Mutations in a minibinder against a bacterial DUF427 domain-containing protein

The target is a DUF427 domain-containing protein from bacteria.

Target sequence: MPEIDPNHPITVESNPRRVTVTLNGFTIASTHLARTLREASYPPVQYIPRDDVQMNLLERTQHHTHCPYKGDASYYTIVAGDVRADNAVWTYEQPKPVAREVAGYLAFYPNKVTIQEE

Starting binder sequence: MSELRKAFIKAFESVLKDADSPNFDVAYVISKLEHVLGQYEKFSPEEAEELGVDELIKRLGFLKDDSSISDEEKRKIIKEAVEDLIAAIKALQ

Structure prediction before any mutation:
Amino acid sequence: MPEIDPNHPITVESNPRRVTVTLNGFTIASTHLARTLREASYPPVQYIPRDDVQMNLLERTQHHTHCPYKGDASYYTIVAGDVRADNAVWTYEQPKPVAREVAGYLAFYPNKVTIQEE
Amino acid sequence: MSELRKAFIKAFESVLKDADSPNFDVAYVISKLEHVLGQYEKFSPEEAEELGVDELIKRLGFLKDDSSISDEEKRKIIKEAVEDLIAAIKALQ
Repeated sequence: MPEIDPNHPITVESNPRRVTVTLNGFTIASTHLARTLREASYPPVQYIPRDDVQMNLLERTQHHTHCPYKGDASYYTIVAGDVRADNAVWTYEQPKPVAREVAGYLAFYPNKVTIQEE
Repeated sequence: MSELRKAFIKAFESVLKDADSPNFDVAYVISKLEHVLGQYEKFSPEEAEELGVDELIKRLGFLKDDSSISDEEKRKIIKEAVEDLIAAIKALQ
């Protein structure tokens, strides 16, 4: 079956606005180099380069999911002081071509962190 | 009805369109539906819990692996589940 579904568009664009991710008073990420992925009718998702993420606060987990369009996602748990946000971060390390521009970038569950864009 | 609910109804309707396609691919349609359900959990976790999204995802896993059910029967099961889900979303307060 098709790798590309014309009824499931995916685009990636640079986002020069400041994107900040916080949890429990910690700044998990802050960047002007996010890439906004828009997919089908879903709300847009900010993908943040690893260099702008506090990776020392992230623990890689064994959780994996599969997107038929973007490929396989790996996950991290955020540990911010005494708060743990389980599997709150995903990344496509080897995405399919449509998502190649976010390869290795990190995205965050909006219900598990606070994401602000200015 | 909220813009988020409208967005997900549209995504679920896209699954129905693929289920009705002459090029029906049961593995692809199940994978697409699992993806849409996961997105719903990501953006609307309380509604997803109320609607039983996790249970539907489990059922899709069993359906995908059940070689005793024909592709046509799988198509019918998928369509009914998605139609029921759309109706349930429209009925939310």

All structures and binding outcomes here are computed predictions, with no experimental measurement behind them.

1. The starting design is the first reference, and the mutant combines Lys10→Leu and Ala11→Met in helix 1 with Lys42→Pro in helix 2. Binder Lys10 rests on target Ser41, Ala11 grazes target Ser41 and Tyr42, and Lys42 lies against target Trp90 and Tyr109. With these mutations, the binder is predicted to bind far less strongly. No reliable binding arrangement emerges. Proline lacks the backbone NH that a helix uses for hydrogen bonding, which makes it a suspect, but the three effects cannot be separated.

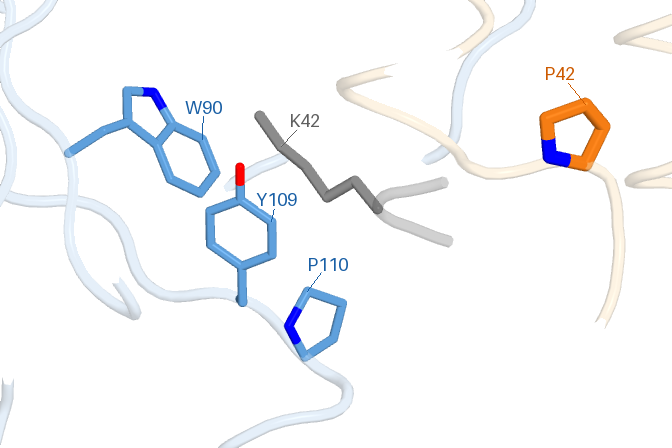
Lys42→Pro overlaid on the reference pose near target Trp90, Tyr109 and Pro110, with the old side chain gray, the new one orange and target residues blue. These views use one predicted model apiece and draw its polar contacts as dashes; the text counts only contacts that most of the models share.

2. Gln39→His changes a helix 2 residue that leans on target Tyr42. The predicted outcome is a large loss of binding. The mutant cannot be placed on the target with confidence. A rigid imidazole ring may be unable to follow the tyrosine surface as the flexible glutamine does, although both side chains are polar and similar in size.

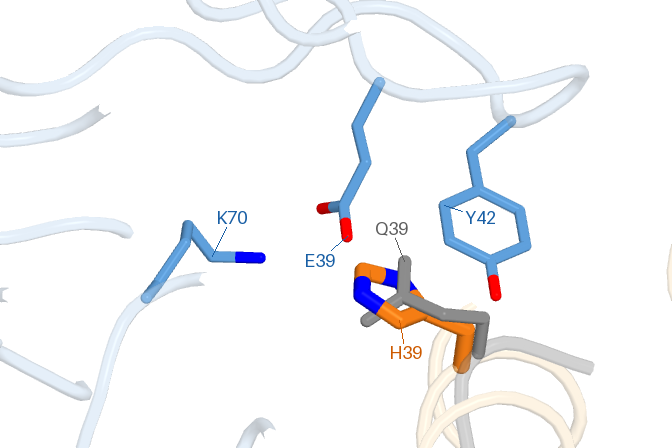
Gln39→His with target Glu39, Tyr42 and Lys70.

3. Phe43→Lys replaces a helix 2 ring that sits against target Pro43 and Pro110. By the model's reckoning, this mutant is a much weaker binder than the reference. Its contacts are uncertain. Aromatic faces pair well with proline rings, so lysine probably gives up a good fit while bringing a charge into a nonpolar patch.

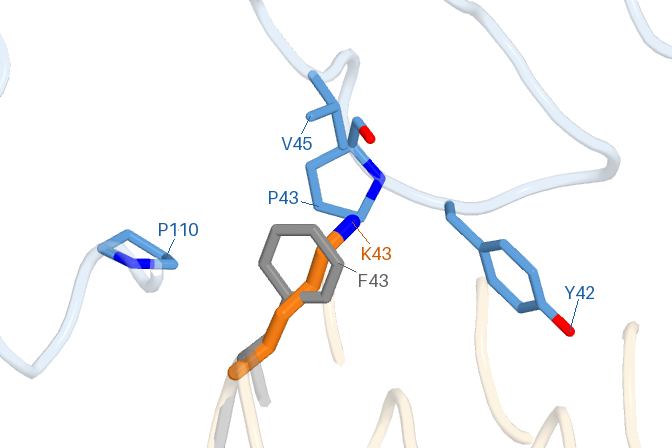
Phe43→Lys overlaid on the reference pose, with target Tyr42, Pro43, Val45 and Pro110.

4. Ala7→Asn, Ala11→Leu and Phe43→Tyr are made together. Binder Ala7 touches target Ser41 and shares a backbone hydrogen bond with it, Ala11 brushes the same loop, and Phe43 meets target Pro43 and Pro110. So altered, the binder is expected to hold the target far more weakly. No dependable complex is found. Crowding by the larger helix 1 residues or burial of the tyrosine hydroxyl could be responsible, but neither is tested alone.

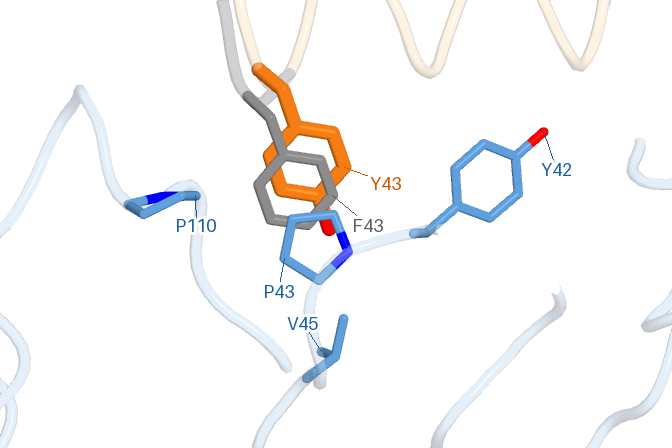
Phe43→Tyr with target Tyr42, Pro43, Val45 and Pro110.

5. Ser31→Asp, Lys32→Leu and Glu34→Asn all fall in helix 2. Binder Ser31 touches target Pro68, Lys32 lies on target Tyr69 and forms a salt bridge with target Asp5, and Glu34 has no lasting contact. The computed outcome is a gain in binding, and this mutant becomes the reference. Asp31 now meets target His66, while Leu32 only skims target Pro68 and Tyr69. Binder Tyr28 trades its hydrogen bond to target Asp5 for contact with Pro68, and binder His35 leaves target Tyr69. The links to Asp5 thus appear dispensable, though no single mutation can be credited.

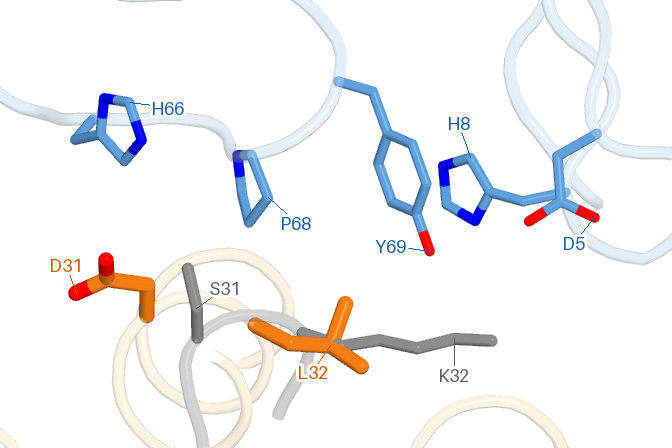
Lys32→Leu and Ser31→Asp with target Asp5, His8, His66, Pro68 and Tyr69.

6. Ala7→Val enlarges a helix 1 side chain that rests on target Ser41. The model rates this mutant a stronger binder than the reference, which it replaces. Val7 keeps that contact and also reaches target Tyr42, against which binder Ala11 now settles too. The two added methyl groups plausibly fill space beside the aromatic ring, burying more nonpolar surface without introducing a polar group that needs a partner.

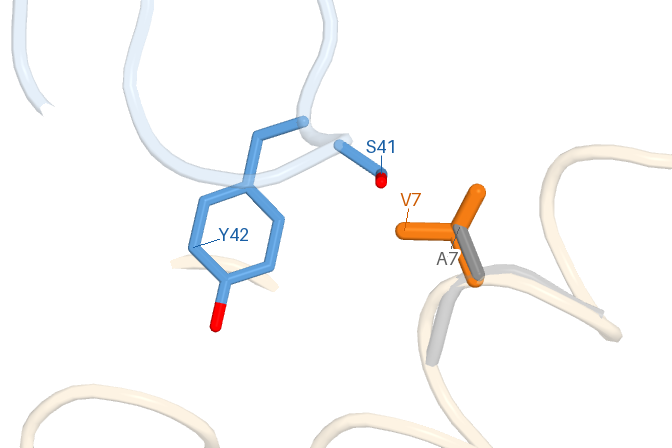
Ala7→Val with target Ser41 and Tyr42.

7. Lys42→Leu alters the helix 2 residue lying against target Trp90 and Tyr109. If the binder carries this mutation, it is predicted to bind far less strongly. The model settles on no trustworthy arrangement. Lysine can lay its long methylene chain along aromatic rings and offer them a positive charge. The shorter, neutral leucine may lack either the reach or that cation–π attraction.

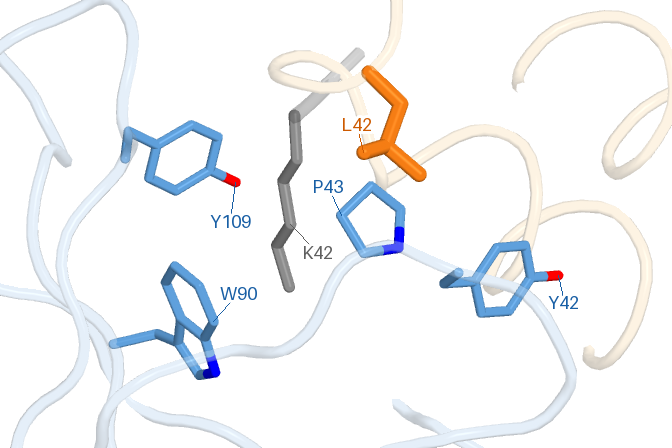
Lys42→Leu overlaid on the reference pose, with target Tyr42, Pro43, Trp90 and Tyr109.

8. Phe8→Glu exchanges a helix 1 ring in contact with target Tyr42 for an acid. The modelled result is a severe loss of binding. New contacts cannot be assigned reliably. The mutation removes an aromatic partner for the tyrosine, and the carboxylate, which is costly to strip of water, probably suits this nonpolar setting poorly.

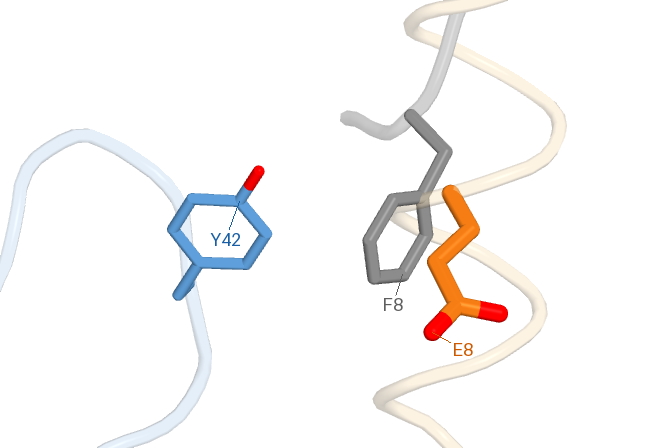
Phe8→Glu with target Tyr42.

9. Lys42→Ile puts a β-branched residue where the binder's lysine meets target Trp90 and Tyr109. In the prediction, this mutant is a far weaker binder than the reference. It has no well-defined position on the target. Since isoleucine fares like leucine, hydrophobic character alone seems insufficient beside these two rings.

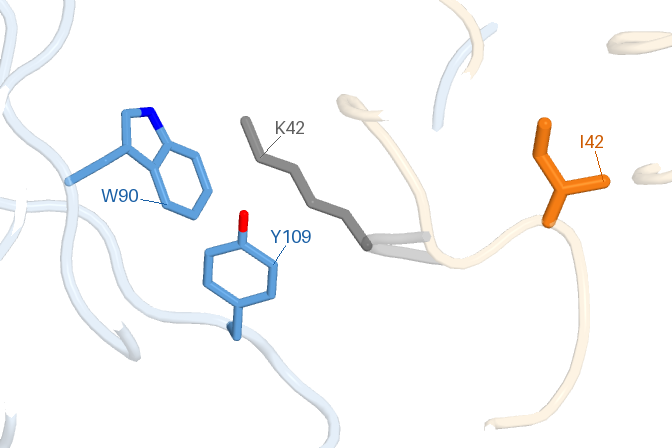
Lys42→Ile overlaid on the reference pose, with target Trp90 and Tyr109.

10. Asp31→Trp changes the helix 2 residue that touches target His66. With tryptophan here, the binder is expected to bind much less strongly. No convincing complex results. Both serine and aspartate are accommodated at this position, which suggests that the adjoining target surface accepts a small polar group but has little room for an indole.

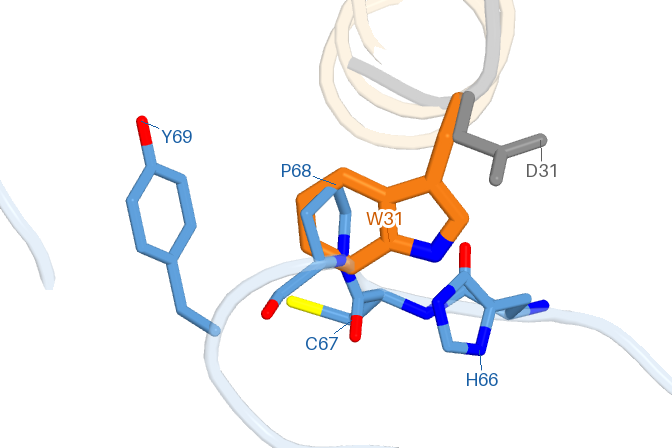
Asp31→Trp overlaid on the reference pose, with target His66, Cys67, Pro68 and Tyr69.

11. Leu32→Val shortens a helix 2 side chain that, in the current reference, rests on target Tyr69. The predicted outcome is a gain in binding, and the mutant is carried forward as the reference. Val32 makes only glancing contact with target Pro68 and Tyr69. Binder Asp31 gains target Pro68 and binder His35 regains target Tyr69, while binder Ala11, Tyr28 and Phe43 lose their contacts with target Tyr42, Pro68 and Pro110, respectively. A smaller residue may let its neighbours sit closer to the loop, but these mixed changes do not clearly explain the gain.

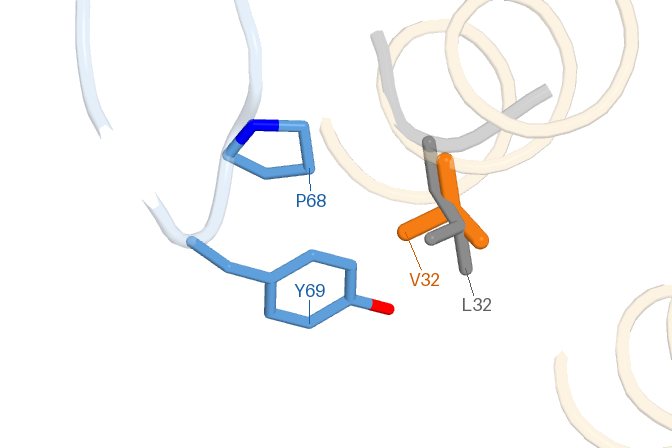
Leu32→Val with target Pro68 and Tyr69.

12. Lys42→Leu is now made in the binder carrying Val32, where the lysine still lies against target Trp90 and Tyr109. By the model's estimate, the mutant is a much weaker binder than the reference. It docks differently, and Leu42 has no persistent contact with the target. This supports the inference that the lysine helps fix the binder's orientation.

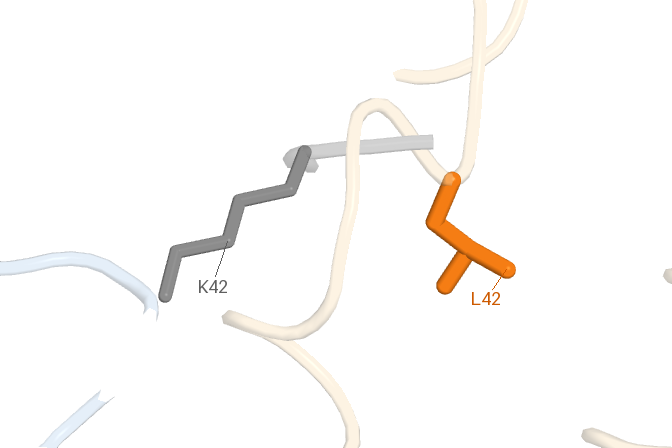
Lys42→Leu with the reference binder overlaid on the mutant's pose and no target residue near enough to draw.

13. His35→Tyr replaces a helix 2 residue that hydrogen-bonds to target Glu39 and nestles against target Cys67, Pro68 and Tyr69. Mutated in this way, the binder is predicted to bind less strongly. It adopts another pose, in which Tyr35 touches target Pro43, Val45, Trp90, Tyr109 and Pro110 and hydrogen-bonds to the backbone of target Pro44. Tyrosine is probably too long to reproduce the histidine's geometry, and its new contacts apparently do not repay the loss of the original arrangement.

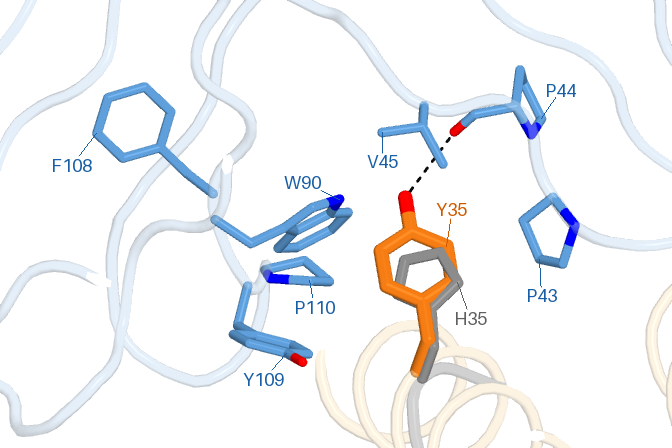
His35→Tyr with the reference binder overlaid on the mutant's pose, showing target Pro43, Pro44, Val45, Trp90, Phe108, Tyr109 and Pro110.

14. Glu83→Asn removes a charge from helix 5, at a position with no sustained target contact. The computed outcome is no real change in binding, and the reference is retained. Asn83 also makes no lasting contact, so the position probably lies too far from the interface for this exchange to matter.

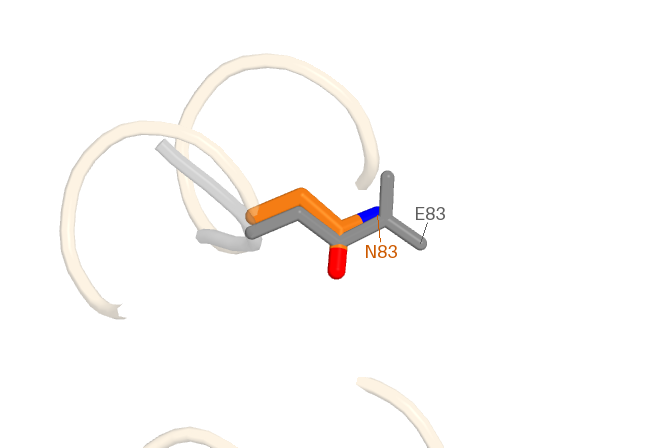
Glu83→Asn, with no target residue near enough to draw.

15. His35→Met puts a flexible thioether in place of the binder ring that engages target Glu39, Cys67, Pro68 and Tyr69. The model judges this mutant a far weaker binder than the reference. The pose changes, leaving Met35 against target Val45 and Trp90. Methionine's side chain cannot donate a hydrogen bond to the glutamate. As tyrosine can, yet also shifts the pose, histidine's shape and polarity probably both count.

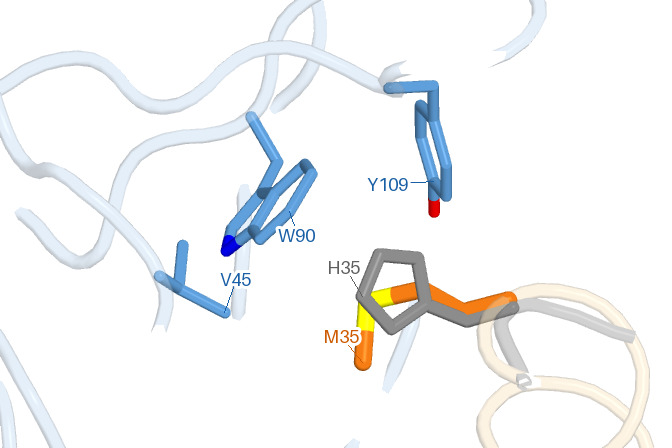
His35→Met with the reference binder overlaid on the mutant's pose, showing target Val45, Trp90 and Tyr109.

16. Val32→Lys restores the starting residue where valine lightly touches target Pro68 and Tyr69. With this mutation, the binder is expected to bind far less strongly. It sits differently, with Lys32 forming a salt bridge to target Glu39, touching target Tyr42 and approaching the like charge of target Lys70. The lysine may compete for the glutamate that otherwise partners binder His35. In the starting design it paired with target Asp5, so its effect seems to depend on the surrounding sequence.

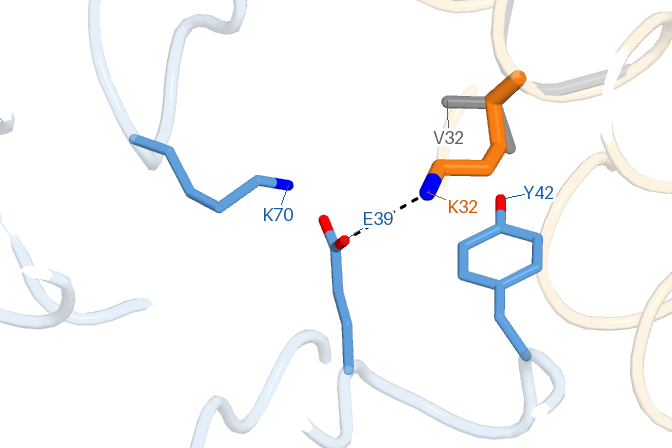
Val32→Lys with the reference binder overlaid on the mutant's pose, showing target Glu39, Tyr42 and Lys70.

17. Val32→Lys, Val36→Ile and Lys42→Leu are combined in helix 2. Binder Val32 skims target Pro68 and Tyr69, Val36 grazes target Tyr42, and Lys42 rests on target Trp90 and Tyr109. The predicted result is a large loss of binding. No credible placement is found. The mutations at 32 and 42 are each unfavorable alone and could account for this, leaving the effect of Ile36 unknown.

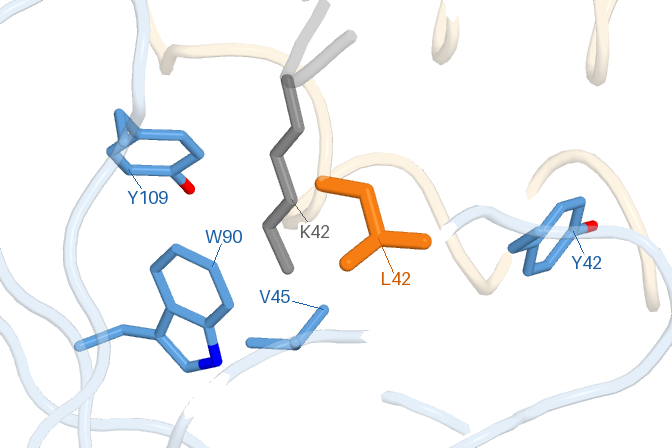
Lys42→Leu with target Tyr42, Val45, Trp90 and Tyr109.

18. Val29→Thr swaps a methyl for a hydroxyl at a helix 2 position without regular target contact. By the model's reckoning, the mutant is about as good a binder as the reference, which stays in place. Thr29 likewise forms no stable contact, although binder Phe43 recovers its contact with target Pro110. A replacement of similar shape outside the binding face presumably disturbs little.

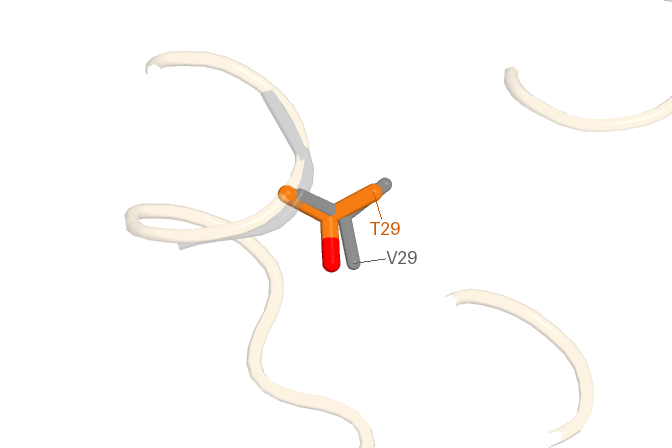
Val29→Thr, with no target residue near enough to draw.

The best design overall is mutant 11, which is predicted to bind far more strongly than the starting design. Its net mutations are Ala7→Val, Ser31→Asp, Lys32→Val and Glu34→Asn.

Final binder sequence: MSELRKVFIKAFESVLKDADSPNFDVAYVIDVLNHVLGQYEKFSPEEAEELGVDELIKRLGFLKDDSSISDEEKRKIIKEAVEDLIAAIKALQ

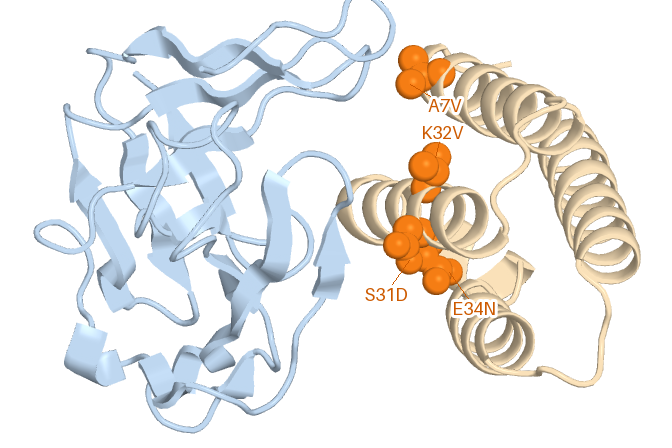
The final complex, with the target pale blue, the binder pale orange and the side chains that differ from the start as orange spheres.

The final interface is modelled with confidence, and the predictions favor a binder that fits closely around the target's Ser41–Pro43 loop. Binder Val7, Phe8 and Gln39 gather at target Tyr42, while Leu4 and Phe43 cover target Pro43, with Phe43 also reaching target Val45. Valine is preferred to alanine at binder position 7, glutamine to histidine at 39, and aromatic rings to the charged residues tried at 8 and 43. Binder Pro45 adds a contact with target Asn111 but, like Leu4, is untested.

On either side of this centre, the predictions favor binder His35, which hydrogen-bonds to target Glu39 while lying against target Cys67 to Tyr69, and binder Lys42, whose long, cationic side chain meets target Trp90 and Tyr109. Near target His66 to Tyr69 they favor compact binder residues: a small polar one such as aspartate at 31, and valine at 32.

The changes to avoid, on these predictions, are aliphatic replacements for Lys42, tyrosine or methionine at 35, a bulky ring at 31, charges in place of the two interface phenylalanines, and a return to lysine at 32. A new salt bridge or a well-packed side chain brings no predicted benefit in these mutants when the binder as a whole shifts out of its pose.